User: The target is an Opitutaceae protein containing a beta-xylosidase C-terminal concanavalin A-like domain, and the binder is a nanobody.

Target: MRQPLLHGIDLGSPLRGGRTTRTATGLELEAGGADIWGHRDECHFAFTPVDGNFEASVRIHALSMADVYTKAGLMLRASLAEGSAHVMLLSFGDNQPRNRNNGGLEFQSRAETDGPCAGIYPPQPLPPQPDFPVHFPHVWLKLVRAGATFTALASSDGRAWRTFCVHQQELPTQAYLGLAVTSHHPEQTVRATFDPLTLADPT

Starting binder: QVQLVESGGGLVQSGDSLRLSCTASGRLFTNTILGWYRQAPGKRRELVADIGYYGTAYYADSVKGRFTISRDNTKDTVYLQMNSLKPEDTAVYYCNAEVEGENRHYWGKGTQVTVSS

Predicted structure:
């Protein structure tokens, strides 16, 4: 189990550039960007190269909102190109419309570079108590890679994990793993704070 | 539910311009992408251009520099300005609304664009 140094960049030339800052308790990302969706991404990405299978987890301590669809999460990218294939487990901001709509979490993917995105959402209609509520600082995300199989999990305490989905997608063995944040508003930035990303080889 | 009504199609000559309009109704949020797809006979429906709520646009390579997508959120209307039209642009053009949070696309009935040489 290790906590790699993450290197921050902007993807897709967002109108408002972002920043990755190390803090006493982890990382802070300032991020702009129109969205992480469709054929290209505009976001801030703090990443490390990875090789092969992994288990990665992070606590999202806080996320401000520029839009009800502001996104922060764990992403694996095939490349650093703006239209790269990727998989991402993400949280939205802690807001009533979003929590009632989607339960606060989403898994999304782009299967081919420059291709469209697809999403996996909580079932509709949502129950009175969503299966995946978002109440910062009680949001942990986990992404597990085993070949072409990705298992996305979430926790409210960092100990009891619930599977959000299992997804099949080919991605290169050598890829880029990290924290991605988009404000979902091209003219505004948000701040996301994280505990250190934890990275382990799966057993 | 989102309803979409297209207008502006027709028959034009190569090199002419056309402007397509599509008015959306229903519950539009900032996660709604409006756009245009086209389908020529015997071909798959393909994306032409789309535009996010705040104006970020994407264009297919075949139309870059000739077509311009724009959006007026006060009228819930998306436009496609098509300049320097070619016979290869002949197709039925469909208005589309993609609601990201619902993983759902809504479609208009389409408008024919025919470009003669």
């Amino acid at each position: 189990m290790r906590q790699p140094l993450l290197h921050g960049i902007d993807l897709g030339s967002p109108l408002r550039g972002g920043r990755t800052t190390r803090t006493a308790t982890g990382l802070e990302l300032e991020a702009g960007g129109a969205d992480i969706w469709g054929h290209r991404d505009e976001c801030h990405f703090a990443f490390t190269p990875v090789d092969g299978n992994f288990e990665a987890s992070v606590r999202i301590h806080a996320l401000s909102m520029a839009d009800v669809y502001t996104k922060a999460g764990l992403m694996l990218r095939a490349s650093l190109a703006e239209g790269s294939a990727h998989v991402m487990l993400l949280s939205f901001g802690d807001n009533q419309p979003r929590n009632r709509n989607n339960g606060g979490l989403e898994f999304q993917s782009r299967a081919e570079t420059d291709g469209p995105c697809a999403g996996i959402y909580p079932p509709q209609p949502l129950p009175p108590q969503p299966d995946f509520p978002v109440h910062f600082p009680h949001v942990w995300l986990k992404l597990v890679r085993a070949g072409a199989t990705f298992t996305a999990l979430a926790s409210s305490d960092g100990r009891a994990w619930r599977t959000f989905c299992v997804h099949q997608q080919e991605l290169p063995t050598q890829a880029y793993l990290g924290l991605a944040v988009t404000s979902h508003h091209p003219e505004q930035t948000v701040r996301a704070t994280f505990d250190p990303l934890t990275l382990a080889d799966p057993t | 539910q989102v309803q979409l009504v297209e207008s502006g199609g027709g028959l034009v000559q190569s090199g002419d311009s056309l402007r397509l309009s599509c008015t959306a109704s229903g519950r539009l949020f900032t996660n709604t992408i409006l756009g245009w797809y086209r389908q020529a006979p015997g071909k798959r429906r393909e994306l032409v251009a789309d535009i996010g709520y705040y104006g970020t646009a994407y264009y297919a390579d075949s139309v870059k520099g000739r077509f311009t997508i724009s959006r007026d959120n006060t009228k819930d209307t998306v436009y496609l300005q098509m300049n320097s039209l070619k016979p290869e642009d002949t197709a039925v053009y469909y208005c589309n609304a993609e609601v990201e949070g619902e993983n759902r696309h809504y479609w208009g009935k389409g408008t024919q664009v025919t470009v003669s040489s």

What is the site like?

Model: It is mostly loops, where the target's aromatic Trp37 and Tyr69 lie among charged Asp35, Asp67 and Lys71 and several histidines. All three binder CDR loops reach it. Every structure and outcome here is a model prediction, not an experimental finding. Numbering runs sequentially along each chain, without an antibody scheme.

User: Does changing the binder with Y58G and G101Q help or hurt?

Model: It hurts predicted binding, so the start remains the running best. Tyr58 in CDR2 rests against target His39, and Gly101 in CDR3 grazes target Tyr121. With the ring removed and glutamine added, the binder cannot be placed reliably, and neither change can be blamed alone.

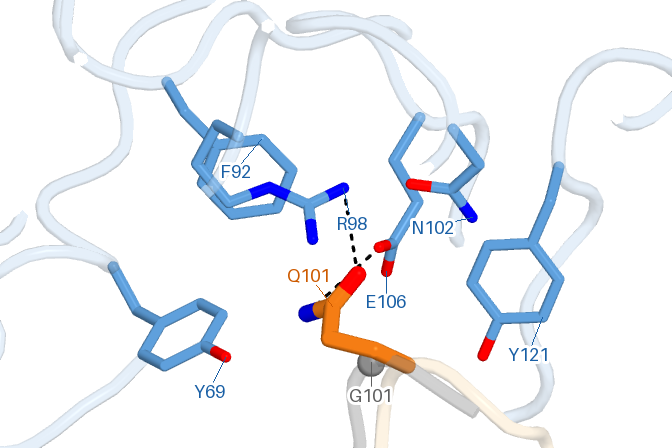
G101Q is shown with target residues including Tyr69, Glu106 and Tyr121, with the old residue gray, the new orange and the target's blue. The close-ups each come from a single predicted structure, whose polar contacts are dashed; the text follows the consensus of the predictions, so the two can differ.

User: Say whether F29M with R104T raises binding.

Model: It does, by a large predicted margin, and both changes carry forward. Neither position 29 in CDR1 nor 104 in CDR3 touches the target consistently, before or after, so their contacts don't explain the gain.

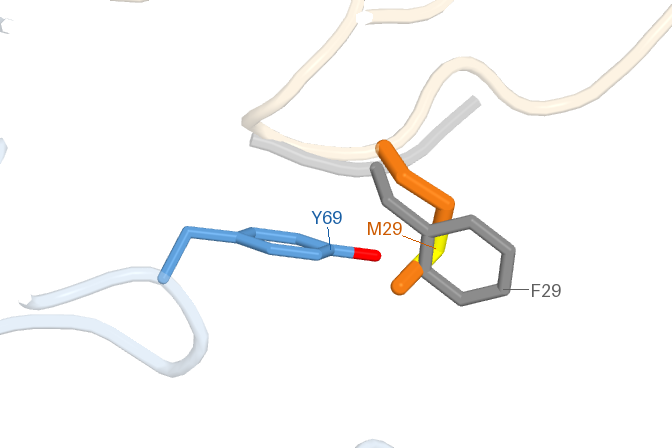
F29M is shown with target Tyr69.

User: Rate Y54H as a change to the running best.

Model: Very harmful, most likely, so Tyr54 stays. Both rings lie against target His185 and Pro186 from CDR2, but only tyrosine hydrogen-bonds to target Asp67. The shorter histidine probably cannot reach that carboxylate, and added contact between binder Glu98 and target Trp37 does not compensate.

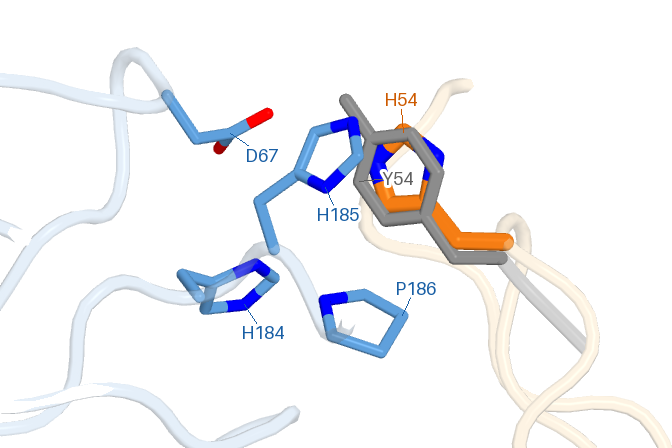
Y54H is shown with target Asp67, His184, His185 and Pro186.

User: How does M29D fare against the running best?

Model: It fares better in the predictions and is kept. Where methionine has no lasting contact, aspartate sits against target Tyr69 and hydrogen-bonds to it, plausibly because a carboxylate suits the tyrosine hydroxyl. Binder Glu98 also settles against target Trp37.

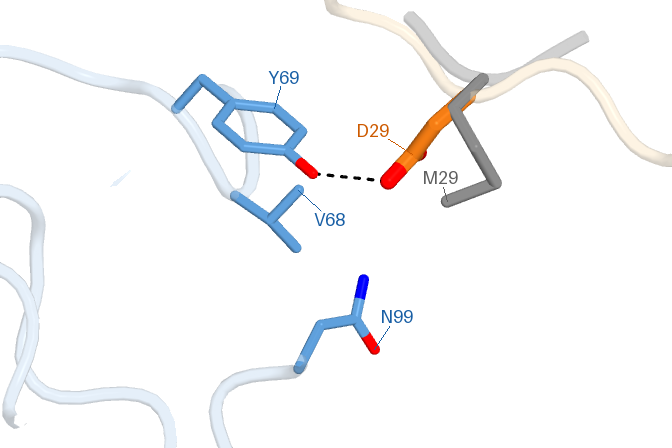
M29D is shown with target Val68, Tyr69 and Asn99.

User: Which direction does affinity move with N103S?

Model: Nowhere much; predicted affinity stays put, and Asn103 remains. In the running best, this CDR3 residue lies along target Ala118 and Gly119 and hydrogen-bonds to the Gly119 backbone. Serine keeps only the bond, suggesting that the packing adds little.

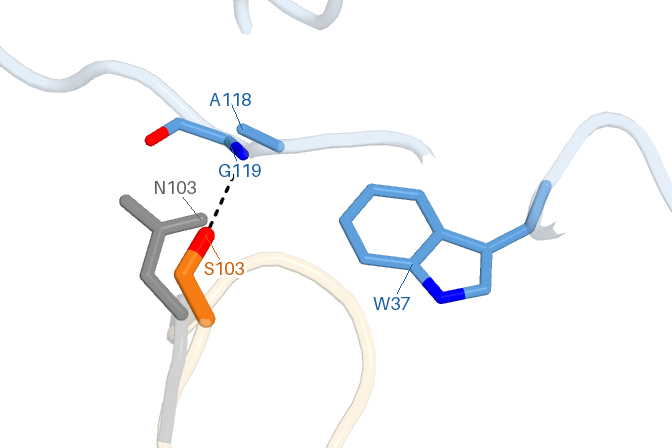
N103S is shown with target Trp37, Ala118 and Gly119.

User: Assume D29A is introduced. Is binding predicted to drop?

Model: Yes, sharply, so Asp29 stays. Alanine cannot make the side-chain hydrogen bond to target Tyr69 and only brushes that residue. The loss appears to outweigh gains elsewhere: binder Ile33 meets target Trp37, and binder Glu100 forms a backbone hydrogen bond with target Tyr121.

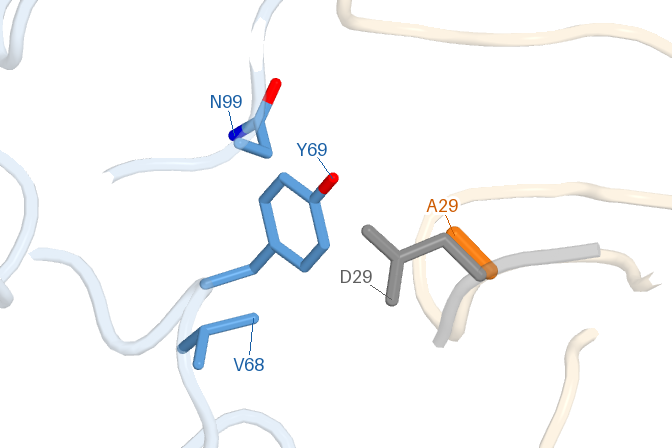
D29A is shown with target Val68, Tyr69 and Asn99.

User: Do D29V and Y58T together help or hurt?

Model: They hurt modelled binding badly and are dropped. Valine trades aspartate's bond and close fit with target Tyr69 for a glancing touch, while threonine loses the tyrosine ring's contact with target His39. Either loss could matter; this step doesn't separate them.

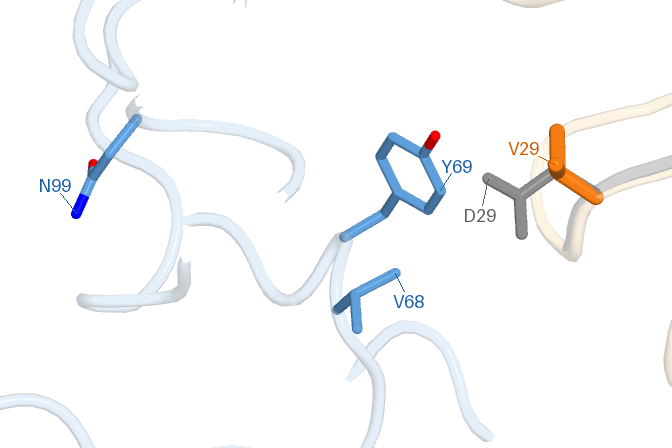
D29V is shown with target Val68, Tyr69 and Asn99.

User: Say whether T30N with N31M raises binding.

Model: It doesn't; predicted binding falls greatly, and neither is kept. In CDR1, Thr30 fits against target Asp67 and hydrogen-bonds to it, while Asn31 leans on target Tyr69. The replacements may disturb this compact polar patch, but the variant's placement is too uncertain to show how.

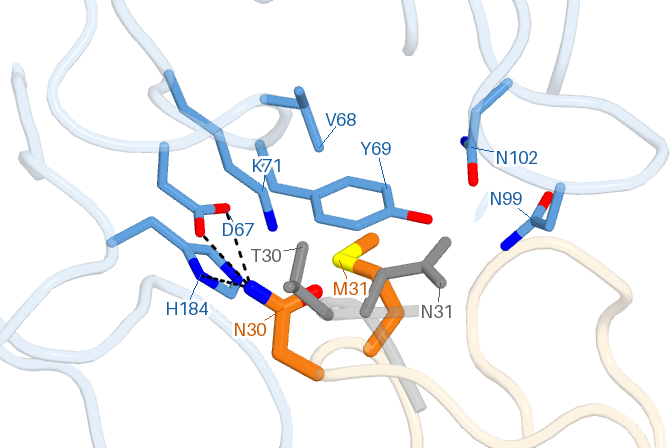
T30N and N31M are shown with target residues including Asp67, Val68 and Tyr69.

User: Rate E100D with G101S.

Model: Very harmful, most likely, so the running best stands. Binder Glu100 forms a salt bridge with target Lys71, hydrogen-bonds to His184 and rests on Trp37, despite the like charge of target Asp35 nearby. Binder Gly101 skims target Trp37, Glu106, Gly119 and Tyr121. Aspartate keeps the charge but may lack the reach. That is tentative, since serine arrives with it and no reliable complex emerges.

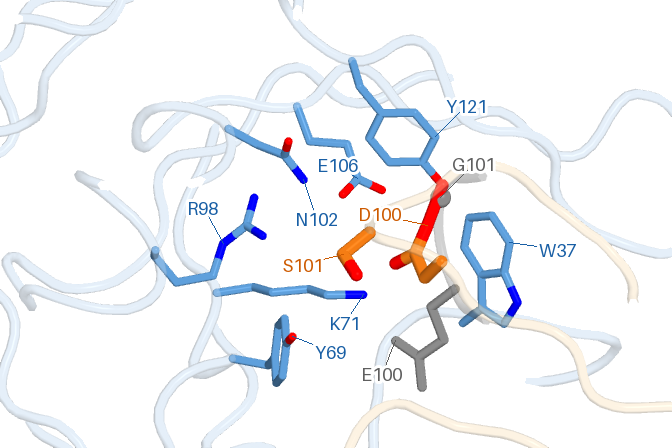
E100D and G101S are shown with target residues including Trp37, Lys71 and Tyr121.

User: How does the variant with D29E and I33L fare?

Model: Far worse in the predictions, and it is set aside. Glu29 still hydrogen-bonds to target Tyr69 but no longer nestles against it, while Leu33 in CDR1 meets target Trp37 more fully than isoleucine does. Binder Asn31 gains a bond to Tyr69, but binder Glu100 nears the like-charged target Glu106. The binder also loses Glu98's bond to Trp37 and the contacts of Thr56 and Asn103 with target Ala34 and Ala118, respectively. The pair may shift the whole fit.

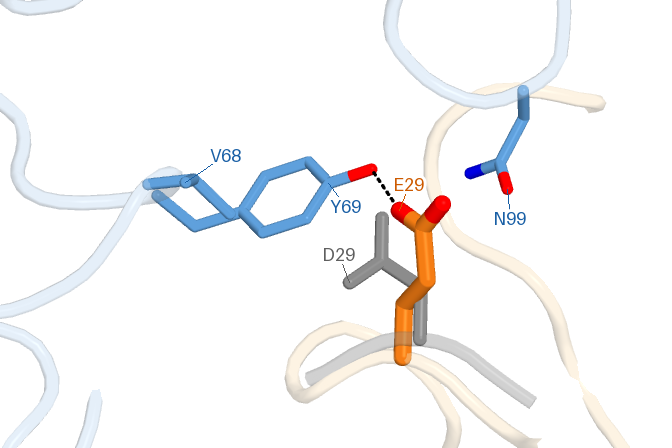
D29E is shown with target Val68, Tyr69 and Asn99.

User: Which way does affinity move with T30V and G101Y?

Model: Steeply downward, as modelled, so neither is kept. Valine lacks threonine's hydroxyl and leaves target Asp67 for Tyr69. Binder Tyr101 hydrogen-bonds to target Asp35, Lys71 and His184 and presses on a broad patch including Trp37 and Phe92. Meanwhile, binder Tyr54 loses target His184, and binder Asn103 loses target Ala118. Added contacts need not mean improvement: the lost Asp67 bond, or crowding by the new ring, may cost more.

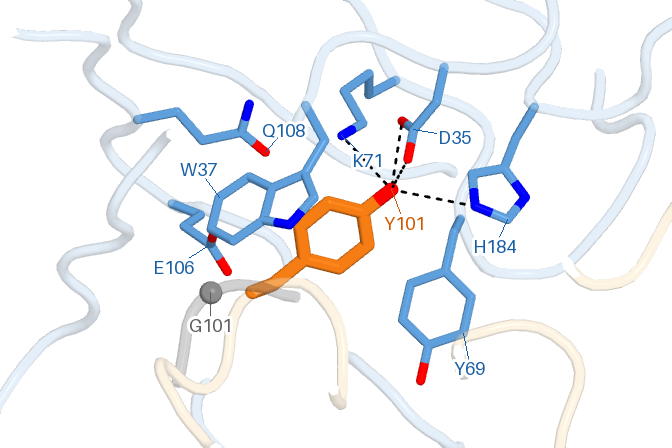
G101Y is shown with target residues including Asp35, Trp37, Lys71 and His184.

User: Assume I33T and E102S are introduced. Is binding predicted to drop?

Model: Yes, it is predicted to drop, and both are discarded. Position 33 only grazes target Trp37 either way. Serine in CDR3 gives up glutamate's faint contact with target Arg100 and Tyr121, and binder Thr56 leaves target Ala34. Lost attraction to the arginine might contribute, but these contacts explain little.

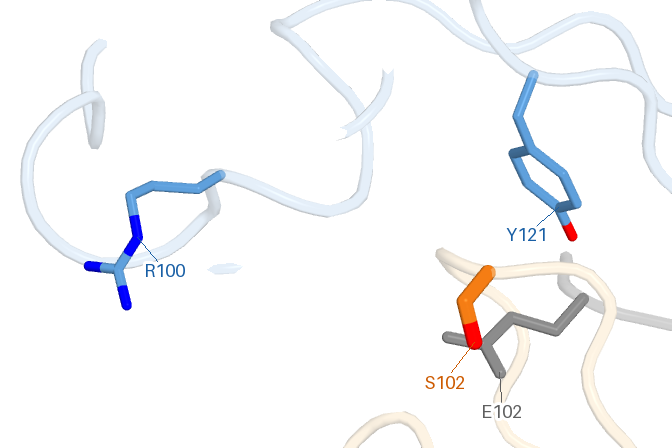
E102S is shown with target Arg100 and Tyr121.

User: Does E100K with G101L help or hurt?

Model: It hurts predicted binding severely, leaving the running best unchanged. Lysine puts a positive charge where glutamate pairs with target Lys71, and leucine adds bulk where glycine lies near the surface. Repulsion and crowding are plausible, though there is no dependable structure to confirm either.

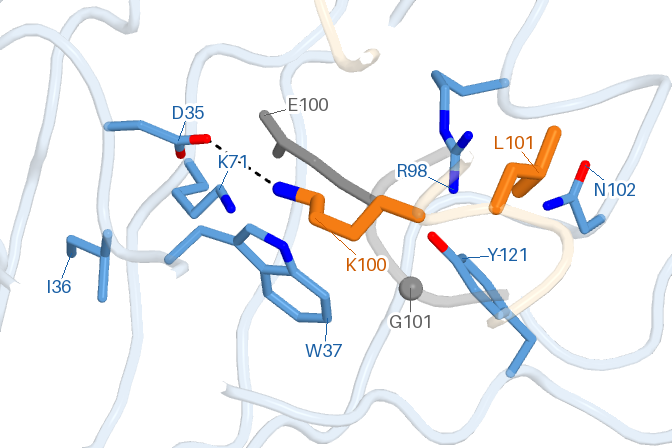
E100K and G101L are shown with target residues including Asp35, Trp37 and Lys71.

User: Say whether D29L raises binding.

Model: It doesn't; computed binding is much lower, so Asp29 stays. Leucine is branched like aspartate but nonpolar, and it scarcely meets target Tyr69. Binder Asn31 picks up a hydrogen bond to that tyrosine, while binder Thr56 loses target Ala34. Shape alone apparently cannot replace the carboxylate.

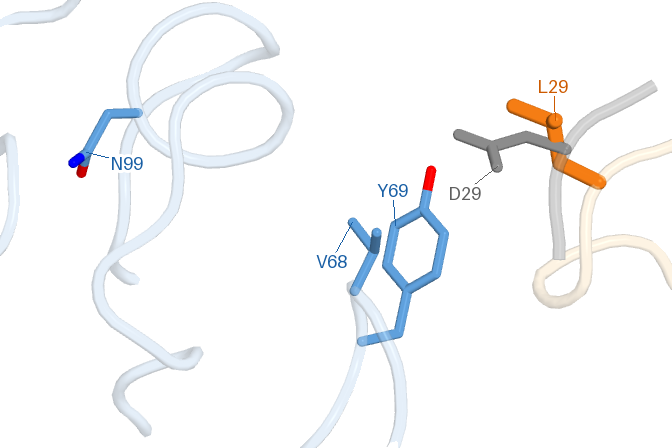
D29L is shown with target Val68, Tyr69 and Asn99.

User: Rate G52K.

Model: Beneficial, most likely, and it joins the running best. Gly52 in CDR2 has no stable contact, whereas lysine extends along target Asp35 and hydrogen-bonds to the backbone of target Trp37. Its length probably spans a gap, and its positive charge may suit the place where Asp35 and binder Glu100 come close.

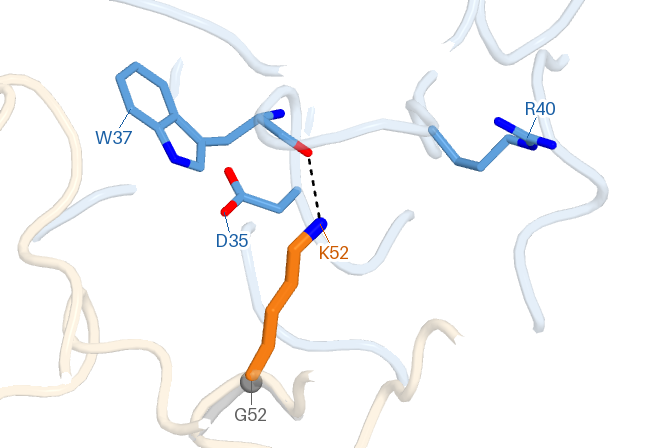
G52K is shown with target Asp35, Trp37 and Arg40.

User: Which design is best overall?

Model: The one carrying F29D, reached through methionine, plus G52K and R104T. It is predicted to bind far better than the start, with a confidently modelled interface.

Final binder: QVQLVESGGGLVQSGDSLRLSCTASGRLDTNTILGWYRQAPGKRRELVADIKYYGTAYYADSVKGRFTISRDNTKDTVYLQMNSLKPEDTAVYYCNAEVEGENTHYWGKGTQVTVSS

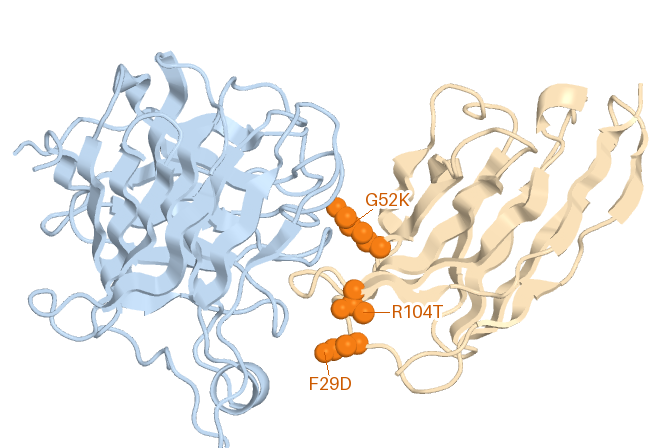
The final complex is shown with the target pale blue, the binder pale orange and side chains that differ from the start as orange spheres.

User: What does this target want from a binder?

Model: The predictions favor polar side chains with suitable reach. Single changes support a short carboxylate at binder position 29 for target Tyr69, tyrosine at 54 for target Asp67, and lysine at 52 beside target Asp35 and Trp37.

Paired changes suggest, less firmly, keeping the binder's Thr30 hydroxyl for target Asp67, Asn31 against Tyr69, the Tyr58 ring on His39, and Glu100 for Lys71 and His184, with a small Gly101 beside it. Binder Glu98 also bonds to target Trp37, though it is never varied, and position 103 tolerates serine.

The predictions disfavor nonpolar replacements for Asp29, histidine at 54, and shortening or charge-reversing Glu100 while enlarging Gly101.